Side-chain recognition between a nanobody and a DUF2147 protein

The target is a DUF2147 domain-containing protein from Saprospiraceae, or possibly one domain of it: MKYRISLFILLGIFVQSGFSQNAIGIWKNLDDSDGKEKSHIEIYEHNGKLRGKVIKLLPSATITKCDQCTGDKKGKSLVGMDILWDMVKVGNKWENGEILDPKSGKIYSCKIELDGKDKLKVRGFMGVSILGRTQTWYKVK

The starting binder is a nanobody of 113 residues: DVQLQASGGGSVQAGGSLRLSCVASQNISNLQALGWYRQVPGSQRERVALIYEDNTFYAGSVEGRFTISRDNAKNSIYLQMNNLKPEDSAVYYCRAYKSGAYWGQGTQVTVSS

Predicted complex (target, then binder):
């Protein structure tokens, strides 16, 4: 990283977003029912879209396999499983993707929005997004 | 701030192997998440491999061919790339996830058919 402040002044009109607000990272997923840390999710890029993979399960997790899933995910281990996919950047948010709930095996439409530097609002919904549910994921430091 | 310097790239025939290295500017023993990305000109960066604590994860296109590892004593991360294919040609970057994402200098890998 360059520390030449003079370039910053000249780029003060810059249209570039000098620091990309980016959902890529390792995030803590909390259980809605008890607030305990359930898993760590890596959000990463694939073909210009975001995907999310379970990379760690914590002892408070109640399942380790997706027994309620269908297709290729049925009965598979959660660690290593992509549970979020096809998220397209739309303005300052990510939309048009889907998220899997491994407990129920249900897949929801998904929207993602950064909340500051260390929080991620993850909204899963069916049909209209206003009836959906929002979780906050916290960045692993 | 962790700065990472990738090296070990080069030109190789399809089916060949290369080992990429990445040396960190700081001690990496306490870093939980270390990875490799690659970028083909005109495309977005793609995650190739991640080591998170004691587990490793790979992009499907490289699974079984690439191995990520770390050596904390040498302050280094490695990517062993076997059975290379022309589609593996890219600039490869290593990444540490502590305190935000820093992209070090990349190393070019070119695989000829």
């Amino acid at each position: 990283m360059k520390y030449r402040i003079s370039l910053f002044i000249l780029l003060g009109i810059f249209v570039q977003s000098g620091f990309s607000q980016n959902a890529i990272g390792i995030w803590k997923n909390l259980d809605d029912s008890d607030g305990k840390e359930k898993s760590h999710i890596e959000i990463y890029e694939h073909n210009g879209k975001l995907r999310g993979k379970v990379i760690k399960l914590l002892p408070s997790a109640t399942i380790t396999k997706c027994d309620q899933c269908t297709g290729d995910k049925k009965g598979k281990s959660l660690v290593g499983m992509d549970i979020l996919w096809d998220m397209v950047k739309v303005g300052n948010k990510w939309e048009n993707g889907e998220i899997l709930d491994p407990k129920s095996g249900k897949i929801y439409s998904c929207k993602i929005e950064l909340d500051g530097k260390d929080k991620l609002k993850v909204r899963g919904f069916m049909g209209v997004s206003i009836l959906g549910r929002t979780q906050t994921w916290y960045k692993v430091k | 701030d962790v700065q990472l310097q990738a090296s070990g790239g080069g030109s190789v025939q399809a089916g060949g192997s290369l080992r990429l290295s990445c040396v960190a500017s700081q001690n990496i023993s306490n870093l939980q998440a270390l990875g490799w990305y690659r970028q083909v000109p005109g495309s977005q960066r793609e995650r190739v491999a991640l080591i998170y604590e004691d587990n490793t994860f790979y992009a499907g296109s490289v699974e079984g061919r690439f191995t990520i590892s770390r050596d904390n004593a040498k302050n280094s991360i490695y990517l062993q790339m076997n059975n290379l294919k022309p589609e593996d040609s890219a600039v490869y970057y290593c990444r540490a996830y502590k305190s935000g994402a820093y992209w070090g200098q990349g190393t070019q890998v070119t695989v000829s058919s």

Residues are numbered sequentially along each chain, not by an antibody scheme. All structures here are predicted, and every verdict on binding is computed from them rather than measured.

The site lies mostly on the target's strands. It offers the nonpolar side chains of I26, I55 and V140 among H40, Y44, the acids E42 and E45, and the lysines K53, K56 and K139. Loops add I24, G48, V79, G80 and K141. The starting binder meets this surface with L50, Y52, E53 and F57 of CDR2, A33 of CDR1, Y97 of CDR3, and the framework residues Q44 and R47. Each trial makes two substitutions in the running best, which is at first the starting binder.

Trial 1 combines L50T and R95E. The binder's L50 packs against the target's E42 and I55, while R95 in CDR3 only grazes target I24. Predicted affinity falls sharply, and the variant cannot be placed on the target with confidence. Threonine is shorter and more polar than leucine and may leave I55 poorly covered. The charge reversal at 95, on a site with acids of its own, could also be responsible.

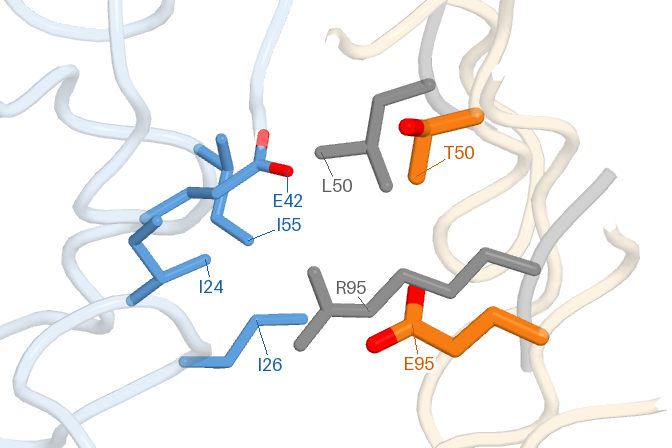
L50T and R95E near target I24, I26, E42 and I55, with old side chains in gray, new ones in orange and target residues in blue. Throughout, dashed lines are the polar contacts of just the one model drawn; the text goes by what most predictions agree on, which may be fewer bonds.

Trial 2 makes Y52Q and F57Q. The binder's Y52 lies against target I26, H40, I55 and K56 and hydrogen-bonds to H40, and its F57 rests on target K53, I55, V79 and G80. The variant is predicted to bind worse. It adopts another pose, in which Q52 hydrogen-bonds to target T70 and the backbone of G105, and Q57 meets target M126. Glutamine lacks a ring's broad nonpolar face, which probably explains why the original patch is abandoned.

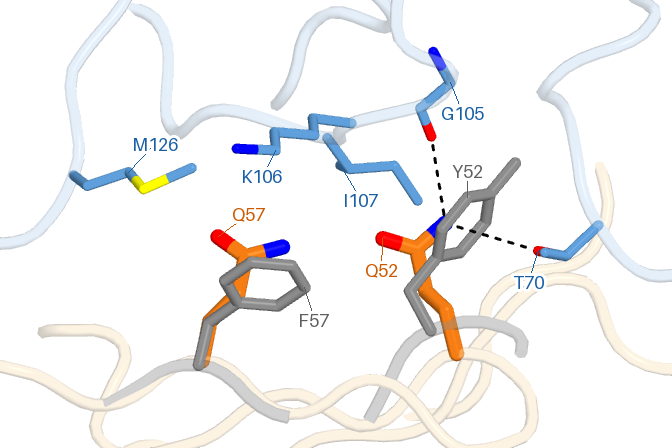
Y52Q and F57Q in superimposed models, with target T70, G105, I107 and M126.

Trial 3 pairs L50P with F57W, changing two binder residues that share the target's I55. The result is expected to be a much weaker binder, and no reliable pose emerges. Proline removes a backbone hydrogen-bond donor and may distort the start of CDR2, while tryptophan may be too large for the space beside target V79 and G80.

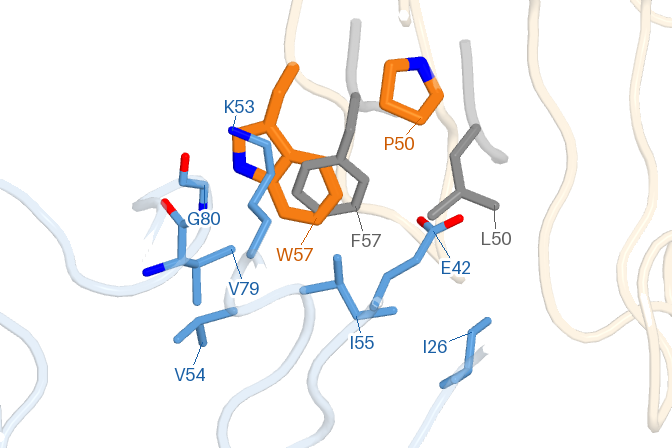
F57W and L50P among target E42, K53, I55, V79 and G80.

Trial 4 brings L50M together with Y97K. Besides the leucine on target E42 and I55, this replaces a CDR3 tyrosine that lies over target G25 and I26. Predicted affinity drops steeply, and the binder's position is uncertain. Glycine leaves the target's backbone exposed, a good resting place for a flat ring and probably a poor one for a flexible, charged lysine. Methionine is the milder change chemically, but its share of the loss is unknown.

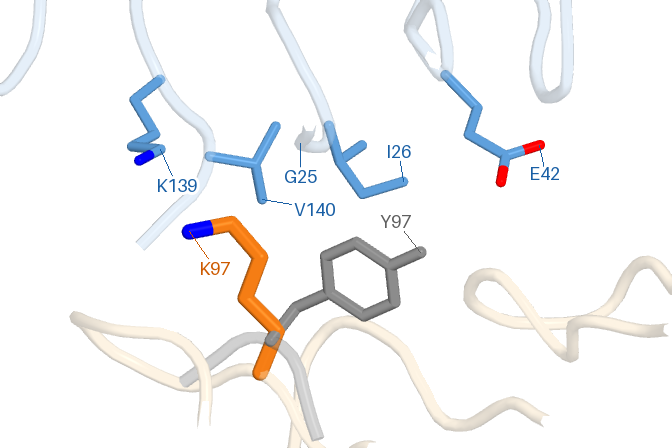
Y97K in superimposed models, with target G25, I26 and V140.

Trial 5 introduces Q32L in CDR1 and A101V in CDR3. The binder's Q32 just brushes target V140, and A101 has no lasting contact. This design is predicted to bind far better and becomes the running best. L32 packs against target I26 and V140, and V101 lightly touches target I24, although the binder's A33 loses its packing on I26. Leucine probably suits these aliphatic neighbours better than a polar amide does, but the gain belongs to the two substitutions jointly.

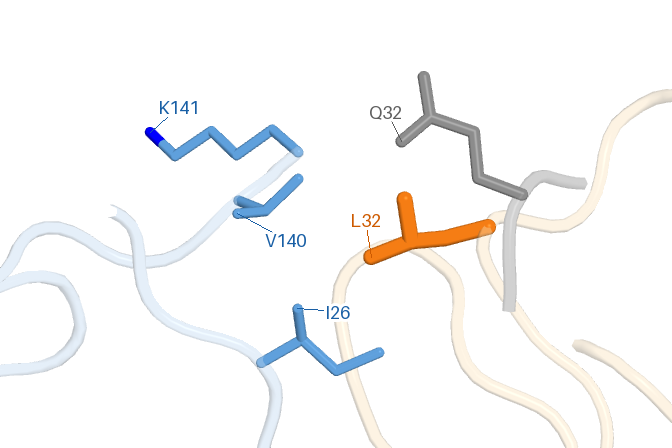
Q32L beside target I26, V140 and K141.

Trial 6 adds N55K in CDR2 and S99G in CDR3. The binder's N55 makes only glancing contact with target I55, as does S99 with target K139. The variant is expected to be a weaker binder than the running best. The pose shifts, K55 packs on target V79, G99 skims target K139, V140 and K141, and the binder's Y97 gains hydrogen bonds to the backbone of target I26 and V140. These added contacts do not explain the decline. One possibility is that glycine makes CDR3 more flexible and costlier to order.

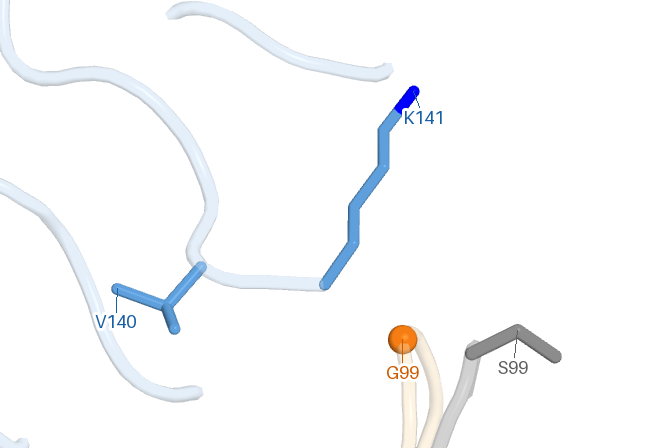
S99G in superimposed models, with target V140 and K141.

Trial 7 tests Y52N and F57L, replacing the binder's rings on either side of target I55, including the one bonded to H40. Predicted affinity falls a long way. The binder moves elsewhere, with N52 hydrogen-bonding to target T70 and touching I107, and L57 against target Y108 and M126. As in trial 2, losing both rings goes with losing the pose, so a nonpolar residue at 57 appears insufficient when 52 is small and polar.

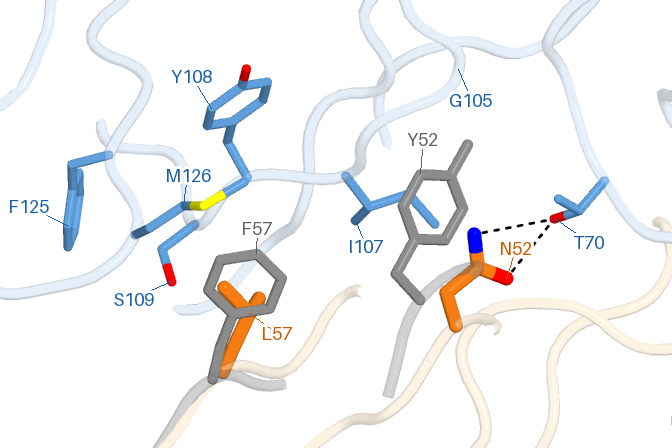
F57L and Y52N in superimposed models, with target T70, I107, Y108 and M126.

Trial 8 consists of V101A, a return to the starting residue, and Y102V. The binder's V101 is in faint contact with target I24, and Y102 has no steady partner on the target. The variant is predicted to bind much worse. Neither new residue keeps a contact, and the unchanged L32 loses its packing on target I26 and V140. This end of CDR3 may therefore help position the rest of the binding surface, though the effect cannot be assigned to one of the two residues.

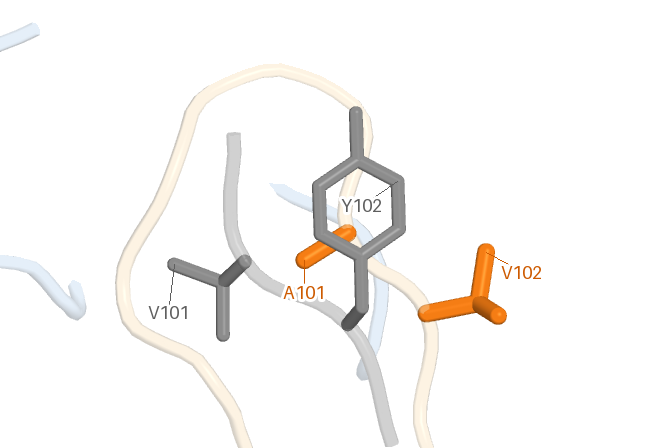
V101A and Y102V in superimposed models, with no target residue close enough to be drawn.

Trial 9 makes E53D and Y97L. The binder's E53 packs against target K56 and forms a salt bridge with it, and Y97 covers target G25 and I26. A much weaker binder is expected, and the complex has no dependable model. Aspartate keeps the charge but is one carbon shorter, so it may reach K56 less well. Leucine, like lysine earlier, cannot reproduce the flat face of tyrosine.

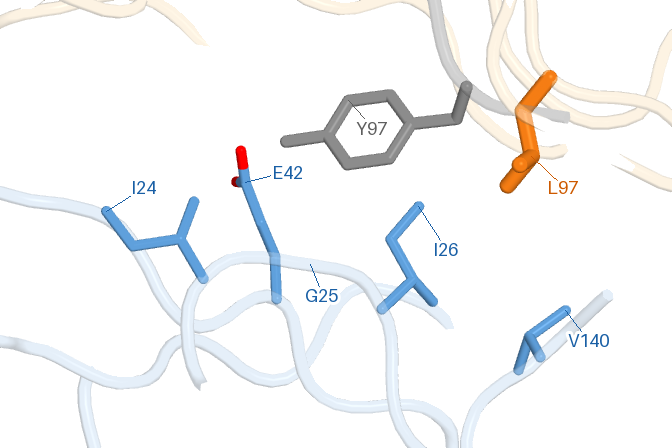
Y97L near target I24, G25, I26 and V140.

Trial 10 returns to N55K, this time with T56A. The binder's N55 grazes target I55, and T56 has no regular contact. Predicted affinity rises, and both substitutions pass into the running best. K55 again packs on target V79, presumably through its hydrocarbon stem, while A56 stays clear of the target. The binder's framework residue R45 gains a salt bridge with target E45. Since N55K also appeared in trial 6, the opposite outcomes point to the accompanying change: S99G may be harmful, T56A helpful, or both.

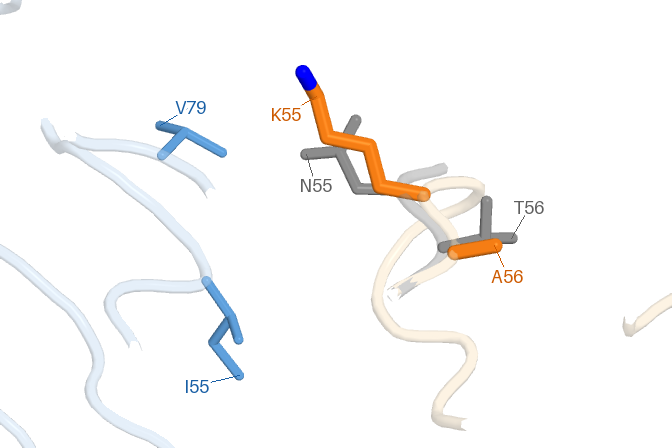
N55K and T56A beside target I55 and V79.

Trial 11 combines Y52S and V101F. The binder's Y52 packs on target I26, I55 and K56 and hydrogen-bonds to H40, while V101 sits at the edge of target I24. The variant is predicted to bind far worse and has no convincing pose. Serine keeps a hydroxyl but loses the ring that supplies both reach and packing. Phenylalanine may also crowd position 101.

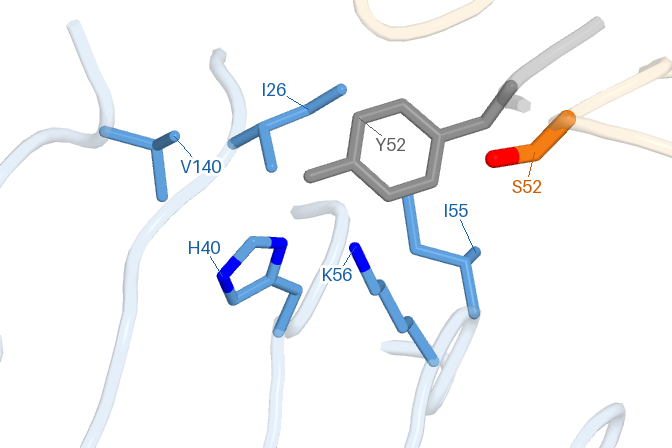
Y52S with target I26, H40, I55 and K56.

Trial 12 introduces A33G and G100D. The binder's A33 by now only brushes target I26, and G100 in CDR3 has no settled contact. The design is expected to be a stronger binder and takes over as the running best. D100 forms a salt bridge with target K139, while G33 makes no steady contact. The binder's L32 exchanges target I26 for K141, its R45 packs on target E45, and its W103 packs on target I24. The new charge pair is a plausible contributor, but so is this wider resettling.

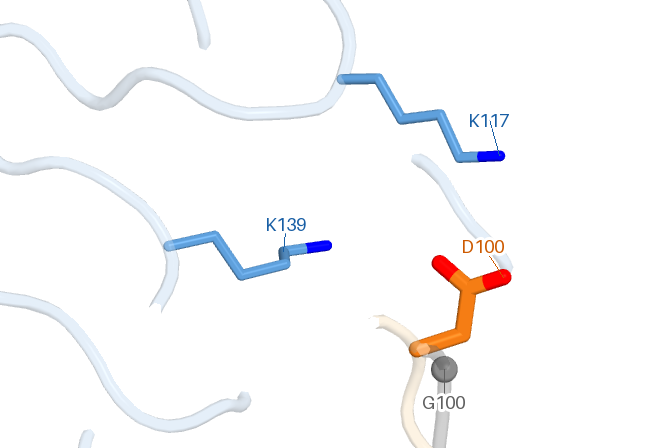
G100D near target K117 and K139.

Trial 13 makes E53W and F57Y. The binder's E53 pairs with target K56, and F57 fills the patch formed by target K53, I55, V79 and G80. Predicted affinity falls heavily, with no trustworthy placement of the binder. Tryptophan gives up the salt bridge and adds considerable bulk. Tyrosine adds only a hydroxyl, which could be costly if buried without a partner, but it is not tested alone.

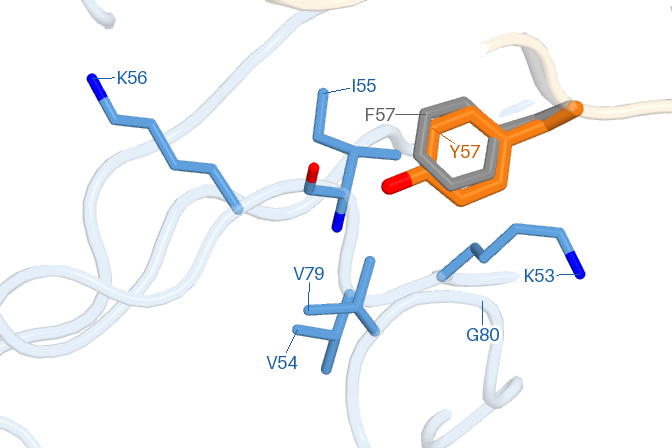
F57Y in superimposed models, with target K53, I55, V79 and G80.

Trial 14 pairs Y52S with S99N. The binder's Y52 still spans target I26, H40, I55 and K56, and S99 lightly touches target K139, V140 and K141. The variant is predicted to bind much worse, and its pose is unresolved. Y52S has now accompanied a large loss with different partners, which makes removal of the tyrosine the likeliest common cause.

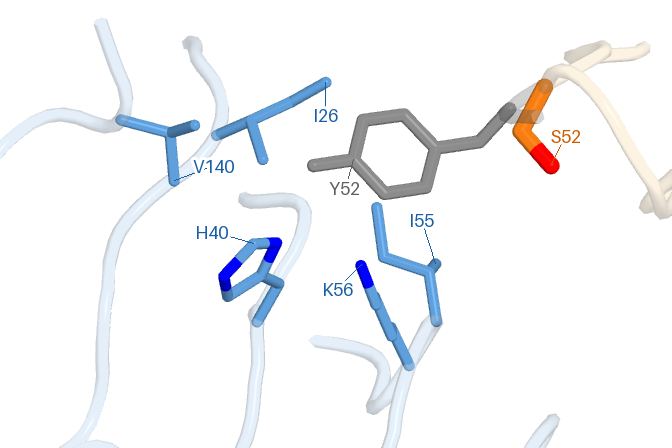
Y52S in superimposed models, with target I26, H40, I55 and K56.

Trial 15 tests R95S and D100M. In the running best, the binder's R95 forms a salt bridge with target E45, and D100 forms one with target K139. Predicted affinity is essentially unchanged, and the running best is retained. Neither new residue holds a contact. Instead, the binder's Y37 packs on target E45 and hydrogen-bonds to its backbone, and the backbone of binder S99 hydrogen-bonds to target K139. These replacements may compensate, or the salt bridges may be worth little, as is common for charges exposed to water. Either reading cautions against crediting D100 alone for trial 12.

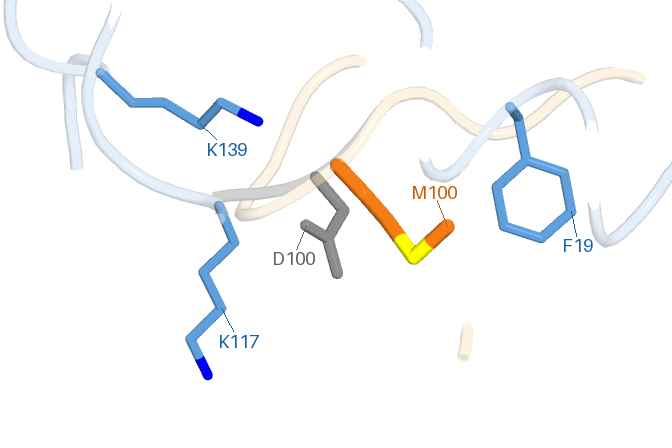
D100M near target K117 and K139.

Trial 16 makes L50K and E53Q, changing the binder's leucine on target E42 and I55 and its glutamate on target K56. The variant is expected to be a far weaker binder. It takes a different pose, where K50 forms a salt bridge with target E98 and a hydrogen bond to the backbone of I107, and Q53 touches target T70. Although target E42 might seem to invite a lysine, position 50 probably needs nonpolar packing on I55. The added positive charge may also be unwelcome near target K53 and K56.

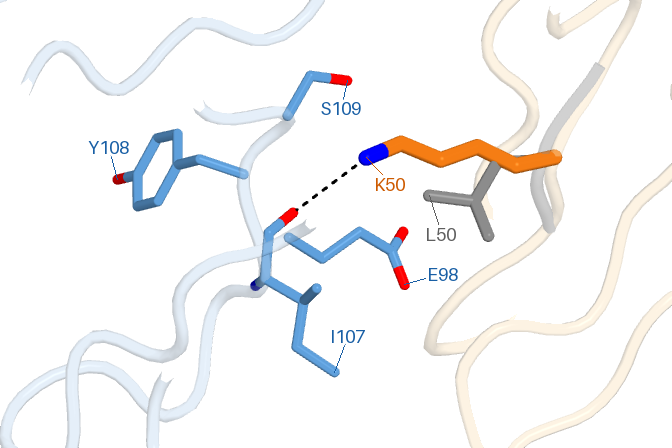
L50K in superimposed models, with target E98, I107 and Y108.

The best design overall comes from trial 12. It carries Q32L, A33G, N55K, T56A, G100D and A101V, has a confidently modelled interface, and is predicted to bind far better than the start. Its sequence is: DVQLQASGGGSVQAGGSLRLSCVASQNISNLLGLGWYRQVPGSQRERVALIYEDKAFYAGSVEGRFTISRDNAKNSIYLQMNNLKPEDSAVYYCRAYKSDVYWGQGTQVTVSS

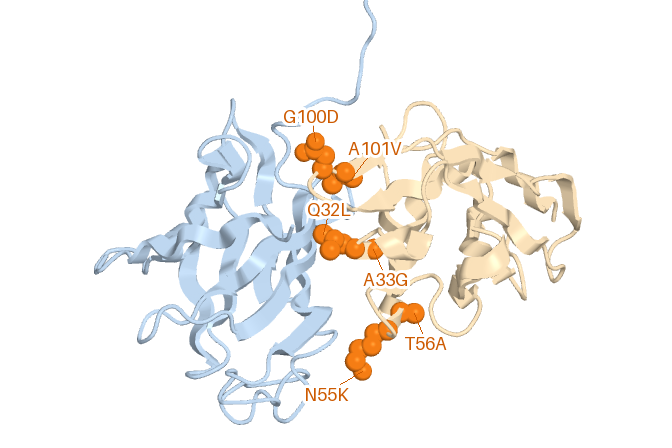
The whole final complex, with the target in pale blue, the binder in pale orange and the side chains that differ from the start as orange spheres.

The predictions favor a binder that preserves its central contacts. These are leucine at 50 against target E42 and I55, tyrosine at 52 across target I26, I55 and K56 with a hydrogen bond to H40, glutamate at 53 paired with target K56, phenylalanine at 57 on the I55, V79 and G80 patch, and tyrosine at 97 over target G25 and I26. Every trial that alters one of them lowers predicted affinity, although each also changes a second residue. The binder's R47 pairs with target E42 in both the starting and final designs but is untested.

The predicted gains come at the rim. They favor aliphatic side chains at 32, near target V140, and at 101, near I24, then K55 toward target V79 together with A56, and G33 together with D100. The salt bridges from binder positions 95 and 100 appear replaceable. The changes to avoid are shrinking the central rings, putting polar or charged groups in place of the packing on target I26 and I55, and giving up the glutamate that faces K56. The predictions also counsel care at binder positions 99, 101 and 102, where residues with little direct contact may still shape the fit.